The target is an ABM domain-containing protein: MFARVRITSGVPEKIDDGIRHFRENVVASYKDVAGFKGAYLLVNRKNGKVVGITLWDAEDNMRATEKASEQLRAAGSQVVSGTTPPPEEYEVVVQP

The starting nanobody, numbered sequentially along its chain: QVQLQESGGGLVQAGGSLRLSCAASRSDFKIFTMNWYRQPPGMQRELVATIIGITSTNYADSVKGRFTISRDRARNTVYLQMNSLKPEDTGVYYCNALALGTTRAGVYDYWGQGTQVTVSS

Folding the sequences together gives this model.
Amino acid sequence: MFARVRITSGVPEKIDDGIRHFRENVVASYKDVAGFKGAYLLVNRKNGKVVGITLWDAEDNMRATEKASEQLRAAGSQVVSGTTPPPEEYEVVVQP
Amino acid sequence: QVQLQESGGGLVQAGGSLRLSCAASRSDFKIFTMNWYRQPPGMQRELVATIIGITSTNYADSVKGRFTISRDRARNTVYLQMNSLKPEDTGVYYCNALALGTTRAGVYDYWGQGTQVTVSS
């Protein structure tokens, strides 16, 4: 299993807008997509950092969504008035 | 494959309104972005409006405050409400969709055939 991880530095006051964007635009866009296995959105309400995680059954399926991921990231960064560095990609080696 | 069909174009006087629609013919893809482009006479195609998901919208400066893009995910349809039309809005308007495969992985790019909008002075 593979993960794409994006960390966005936004403003704390806009976190709820970012959560709504992730639910309505990101998760809804990935539901039933080939190889999609789930997602997490982690938030730190003190500093406005948001960690988006999408999970994929194979590396090739994850990489096939890169263009969509970039557009969804750009929209999300705008919503939270934030910046998002390039994503990091990981293999999931432990999952309970 | 997704087939896109635009409708709602026509001839309108300056200051008038039109509503363009673009319907997608299949649902075995997950459309994540819908765009409207236009091609003015003798000019290159230009992006007019974008909707990512259902709530994230962006507009070209030339149409901000006059045009509104919206999407009905259940009907696989995107709309462009065009108000306060000007002669410079004249052109062929194209619907564009970016979609993710539900069976075969990938990002797929689909275009409609275009609909003519003519704004007379």
């Amino acid at each position: 299993m593979f993960a794409r991880v994006r960390i966005t530095s936004g403003v704390p006051e806009k976190i709820d807008d970012g959560i709504r964007h992730f639910r309505e635009n990101v998760v809804a866009s990935y539901k039933d997509v080939a190889g999609f296995k789930g997602a997490y959105l982690l938030v730190n309400r003190k500093n406005g950092k948001v960690v988006g995680i999408t999970l994929w059954d194979a590396e090739d399926n994850m990489r096939a969504t890169e263009k969509a991921s970039e557009q969804l990231r750009a929209a999300g960064s705008q919503v939270v008035s934030g910046t998002t560095p390039p994503p990091e990609e990981y293999e999931v080696v432990v999952q309970p | 494959q997704v087939q896109l069909q635009e409708s709602g174009g026509g001839l309108v006087q300056a200051g008038g309104s039109l509503r363009l629609s673009c319907a997608a013919s299949r649902s075995d893809f997950k459309i994540f972005t819908m765009n409207w482009y236009r091609q003015p006479p003798g000019m290159q195609r230009e992006l007019v409006a974008t909707i990512i998901g259902i709530t994230s919208t962006n507009y070209a400066d030339s149409v901000k405050g006059r045009f509104t893009i919206s999407r009905d995910r259940a009907r696989n349809t995107v709309y462009l409400q065009m108000n306060s039309l000007k002669p410079e809005d004249t052109g062929v308007y194209y619907c564009n969709a970016l979609a993710l495969g539900t069976t075969r992985a990938g990002v797929y790019d689909y275009w409609g055939q275009g609909t003519q909008v003519t704004v007379s002075s």

Every structure and binding outcome here is computed, and none has been measured.

Would F32->H, T55->I and S56->L hurt the binder's grip? Its F32 rests on target A68 and Q71, T55 hydrogen-bonds to target N25, and S56 grazes N25 and A75. Yes, predicted binding weakens greatly. H32 bonds to Q71 and L56 gains packing, but binder positions 54 and 55 lose their hydrogen bonds to N25, a plausible cost of surrounding an amide with hydrocarbon.

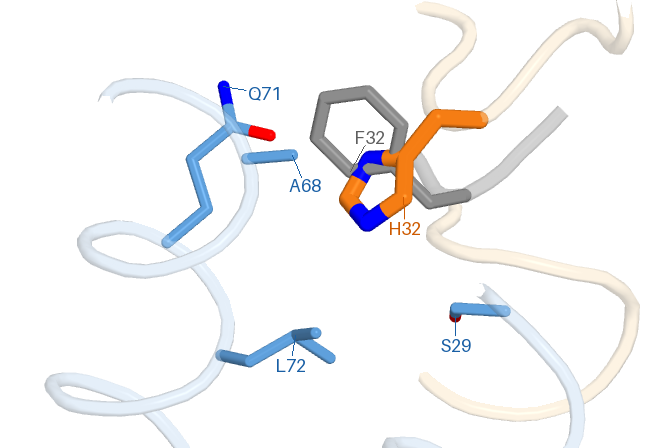
F32->H is shown with the old side chain gray, the new one orange, and target S29, A68, Q71 and L72 blue. Here and below, any dashes link polar atoms that lie close in one sampled model; a bond that most other predictions lack is treated as absent in the text.

Are G53->L, S56->K and G106->K expected to enhance or reduce affinity? These small residues only brush target N25, S29, A64 and A75. They are expected to reduce it sharply when replaced this way. No reliable binding pose emerges, so crowding by the larger side chains is only a guess.

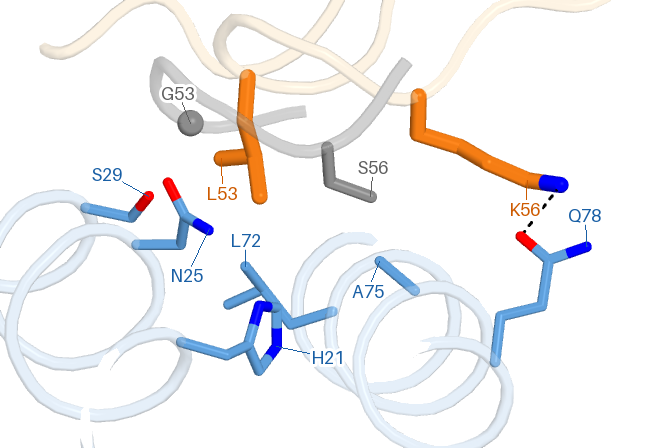
S56->K and G53->L are shown near target N25, S29 and A75.

Would a variant with K30->D, G101->Y and T102->K be preferred over the working design? Binder K30 touches target V33 and bonds to A28's backbone, G101 pairs backbones with A34, and T102 leans on D32. No, the prediction strongly favors the working design. The variant cannot be placed with confidence, leaving no contacts to explain why.

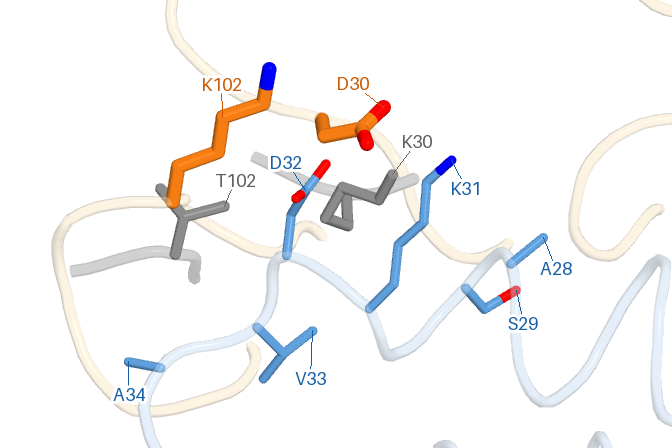
T102->K and K30->D appear beside target A28, D32, V33 and A34.

Would K30->R, L100->V and V107->D loosen the binder's hold? Besides K30's contacts, these involve L100, nestled among target Y30, V33, T65 and A68, and V107, against target K67. Yes, modelled binding is much weaker. R30 gains a salt bridge to target D32 and D107 adds hydrogen bonds, but V100 reaches only V33. The shorter side chain probably leaves that pocket underfilled.

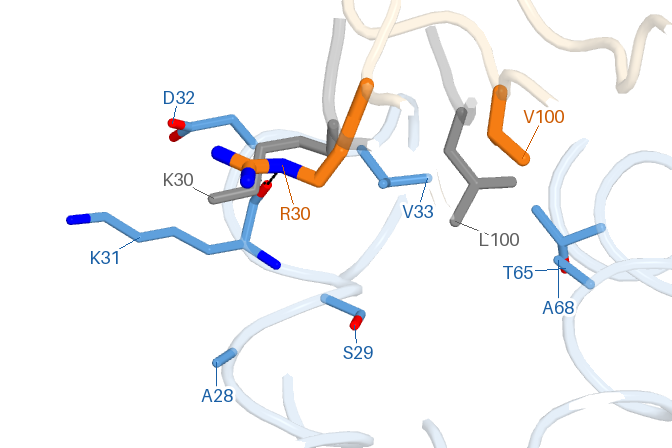
K30->R and L100->V are drawn with target D32, V33, T65 and A68.

Should F32->Y, L98->F and G101->F raise or lower affinity? Binder F32 covers target A68 and Q71, L98 skims K67 and Q71, and G101 holds A34's backbone. They are expected to lower it. Y32 bonds to Q71 and F98 meets K67, but binder T33 loses its bond to Q71, and R73 its bond to target E24. The added bulk may unsettle neighboring contacts.

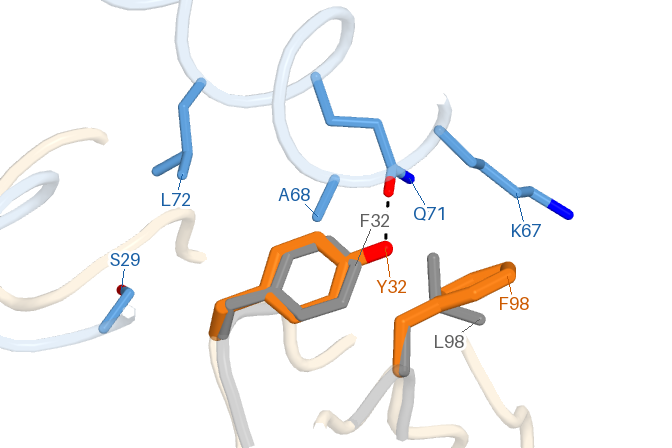
F32->Y and L98->F are shown with target K67, A68 and Q71.

Would I52->Y, T55->L and T103->Y engage the target better? Binder I52 lies against target Q71, L72 and A75, T55 bonds to N25, and T103 hardly reaches A34. No, the working design is predicted to bind far better. Y52 exchanges Q71 and L72 for N25, and L55 makes no lasting contact. Again the hydrogen bonds to N25 vanish, suggesting that threonine's hydroxyl matters.

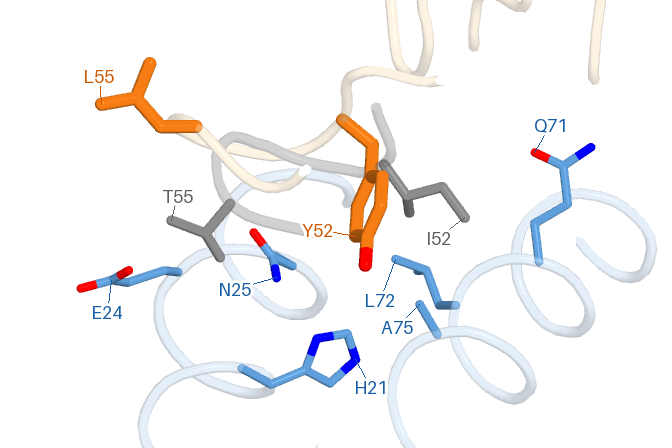
I52->Y and T55->L appear with target N25, Q71, L72 and A75.

Is the combination of I54->N, S56->A and T103->I expected to enhance or reduce affinity? Binder I54 touches target E24 and bonds through its backbone to N25, while the other two make only glancing contact. It is expected to enhance it, and this becomes the working design. N54 keeps the N25 bond and adds one to E24's backbone, which binder R73 releases. Since A56 and I103 remain peripheral, the new amide is the likeliest contributor.

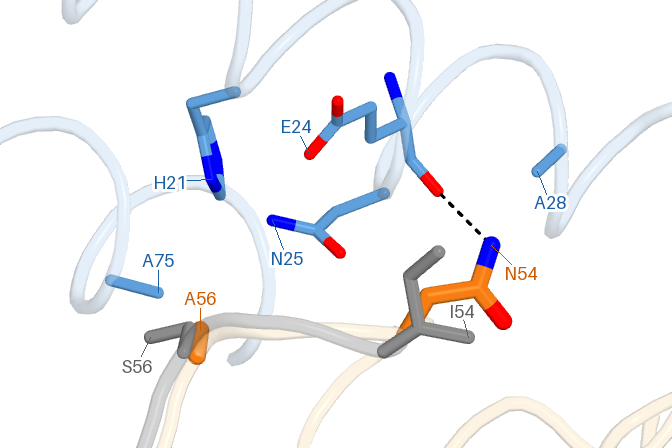
I54->N and S56->A are drawn near target H21, E24, N25 and A75.

Would F32->W, G101->R and T102->F hurt the grip? Binder F32 sits on target A68 and Q71, while G101 and T102 meet the target loop at A34 and D32. Yes, predicted binding falls steeply. W32 and F102 add hydrogen bonds, yet binder L100 loses A68. Perhaps the large indole nudges the leucine aside.

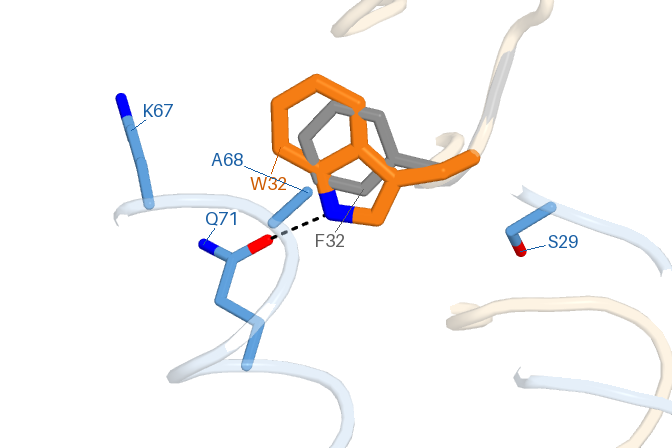
F32->W is shown beside target K67, A68 and Q71.

Would F32->V, G101->Y and A105->E be preferred over the working design? The first two positions contact target A68, Q71 and A34, and binder A105 touches target N61. No, the working design binds better in the prediction. V32 finds target S29 and L72 but leaves Q71, Y101 keeps the backbone bond, and E105 adds target D60. Losing the ring at 32, or bringing two acids together, could be responsible.

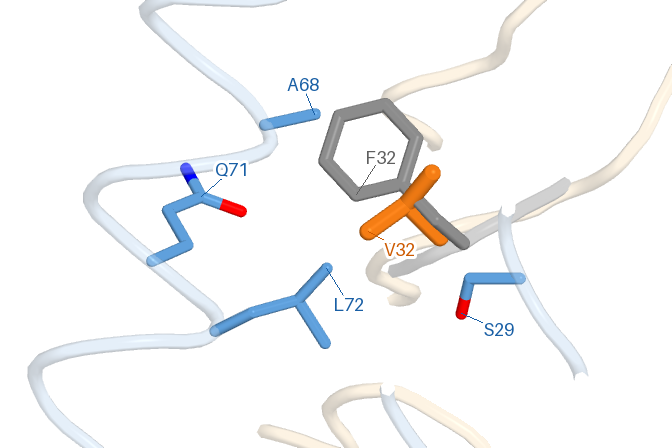
F32->V appears among target S29, A68, Q71 and L72.

Would I52->L, N54->D and N58->H weaken the hold? Binder I52 contacts target Q71 and L72, N54 bonds to E24 and N25, and N58 grazes Q78. Yes, computed binding is far weaker. L52 keeps the same partners and H58 has no stable contact, while D54 loses the bond to E24's backbone. Aspartate cannot donate to a carbonyl as asparagine can, and E24 may also repel it.

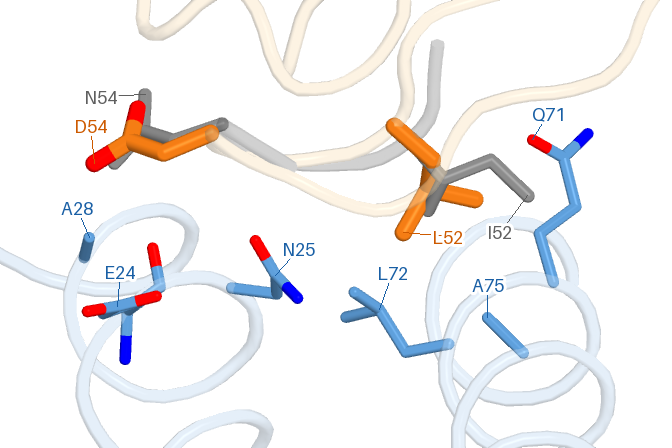
I52->L and N54->D are shown with target E24, N25, Q71 and L72.

Are T55->F, A56->S and R104->L likely to raise or lower affinity? Binder T55 hydrogen-bonds to target N25, which A56 only brushes, and R104 skims A34. They are expected to lower it. F55 spreads over target R20, E24 and N25, and S56 bonds to N25, but these contacts apparently do not repay the loss of threonine's bonds.

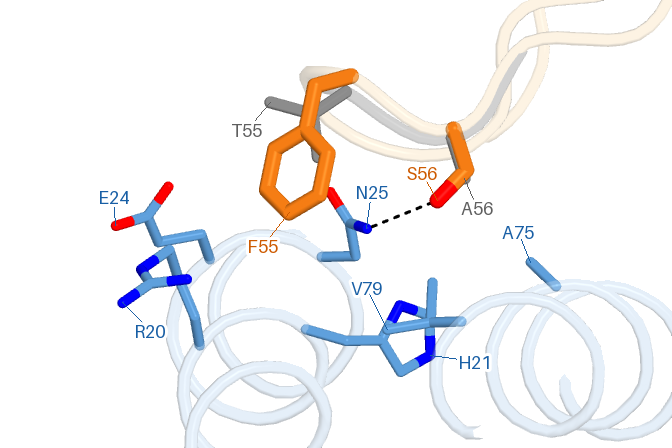
T55->F and A56->S are drawn beside target R20, E24 and N25.

Would K30->V, L98->E and R104->V be preferred for engaging the target? Binder K30 touches target V33 and bonds to the backbones of A28 and K31, L98 grazes K67 and Q71, and R104 brushes A34. Yes, this variant is predicted to bind better and becomes the working design. E98 forms a salt bridge with K67 and a hydrogen bond with Q71, V30 settles against target S29 and V33, and V104 stays marginal. Giving those two polar target residues a carboxylate partner plausibly helps, though no variant isolates it.

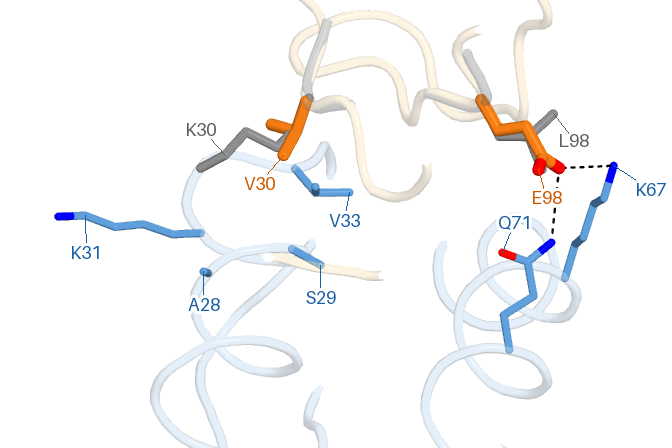
K30->V and L98->E appear with target S29, V33, K67 and Q71.

Would F32->Y, I52->T and T102->I hurt the binder's grip? Its F32 rests on target A68 and Q71, I52 on Q71 and L72, and T102 on D32. Yes, modelled binding weakens. I102 trades D32 for a backbone bond to target A34, while Y32 keeps only A68 and T52 only L72. Thinner packing around Q71 may contribute.

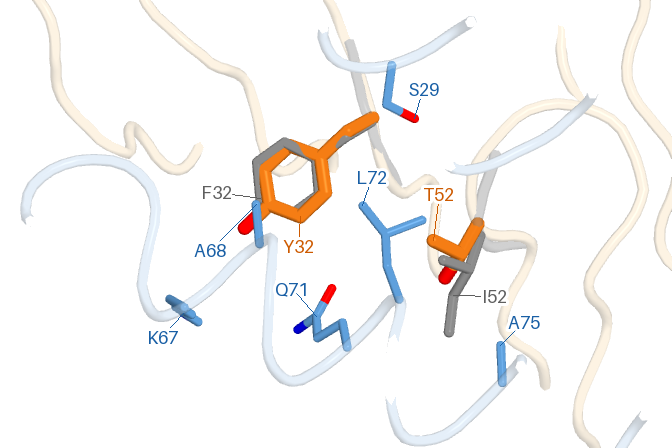
F32->Y and I52->T are shown near target A68, Q71 and L72.

Are F32->N, I52->Q and G106->L expected to enhance or reduce affinity? Binder F32 and I52 together cover target A68, Q71 and L72, and G106 lies just within reach of A64. A large reduction is expected. The prediction settles on no dependable pose, so contacts offer no explanation, though amides may be poor substitutes for two hydrophobic side chains.

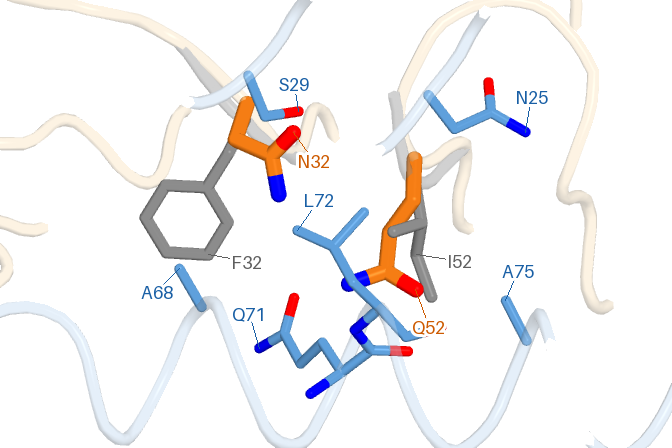
F32->N and I52->Q, laid onto the earlier design's pose, are drawn with target A68, Q71 and L72.

Would G53->A, L100->A and G106->N be preferred over the working design? The binder's two glycines skim target N25, S29 and A64, and L100 fills the pocket between Y30, V33, T65 and A68. No, the working design is predicted to bind far better. The variant's placement is uncertain, but the result fits a need for leucine's reach, or for glycine's small size.

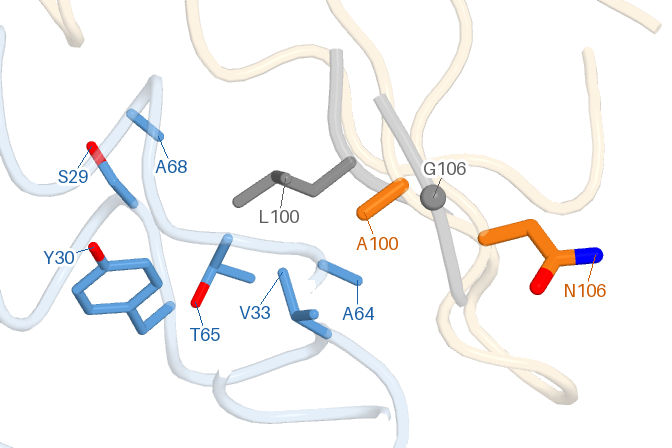
L100->A and G106->N appear with target Y30, V33, A64, T65 and A68.

Would F32->Y, T102->I and V107->D loosen the hold? Binder F32 touches target A68 and Q71, T102 touches D32, and V107 touches K67. No, predicted binding improves, and all three replacements are kept. Y32 rests on A68, I102 retains D32 while bonding to target A34's backbone, and D107 lies against K67. The same working design fared worse when F32->Y and T102->I came with I52->T, so the difference lies in keeping I52, adding D107, or both. An acid near lysine may be favorable, although no salt bridge appears for D107.

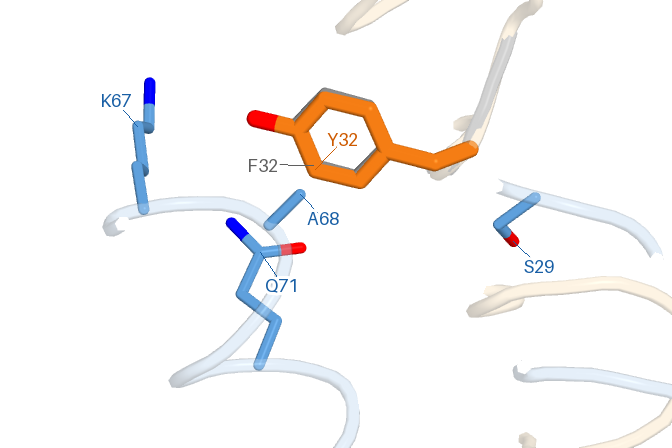
F32->Y is shown beside target S29, K67, A68 and Q71.

That variant is the best overall, with a confidently modelled interface and far better predicted binding than the start. It carries K30->V, F32->Y, I54->N, S56->A, L98->E, T102->I, T103->I, R104->V and V107->D: QVQLQESGGGLVQAGGSLRLSCAASRSDFVIYTMNWYRQPPGMQRELVATIIGNTATNYADSVKGRFTISRDRARNTVYLQMNSLKPEDTGVYYCNAEALGIIVAGDYDYWGQGTQVTVSS

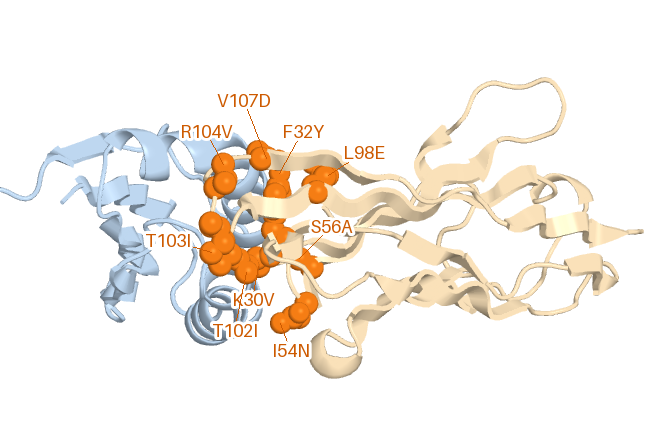
The final complex shows the target in pale blue, the binder in pale orange, and side chains that differ from the start as orange spheres.

So what does this target want from a binder? The predictions favor a hydrophobic center: leucine at 100 among target Y30, V33, T65 and A68, isoleucine at 52 against Q71 and L72, and phenylalanine or tyrosine at 32 over A68. Around it they favor matched polar groups, with binder N54 and T55 bonding to target E24 and N25, T33 bonding to Q71, and acids at 98 and 107 beside K67. Along the target loop, they favor binder V30 against V33, and G101 and I102 pairing backbones with A34.

Because replacements always come in groups, the warnings are tentative. The predictions argue against shortening the binder's L100, putting a hydrophobic side chain at 55 or an acid at 54, replacing I52, moving to a much smaller or larger residue at 32, and enlarging the glycines at 53, 101 and 106.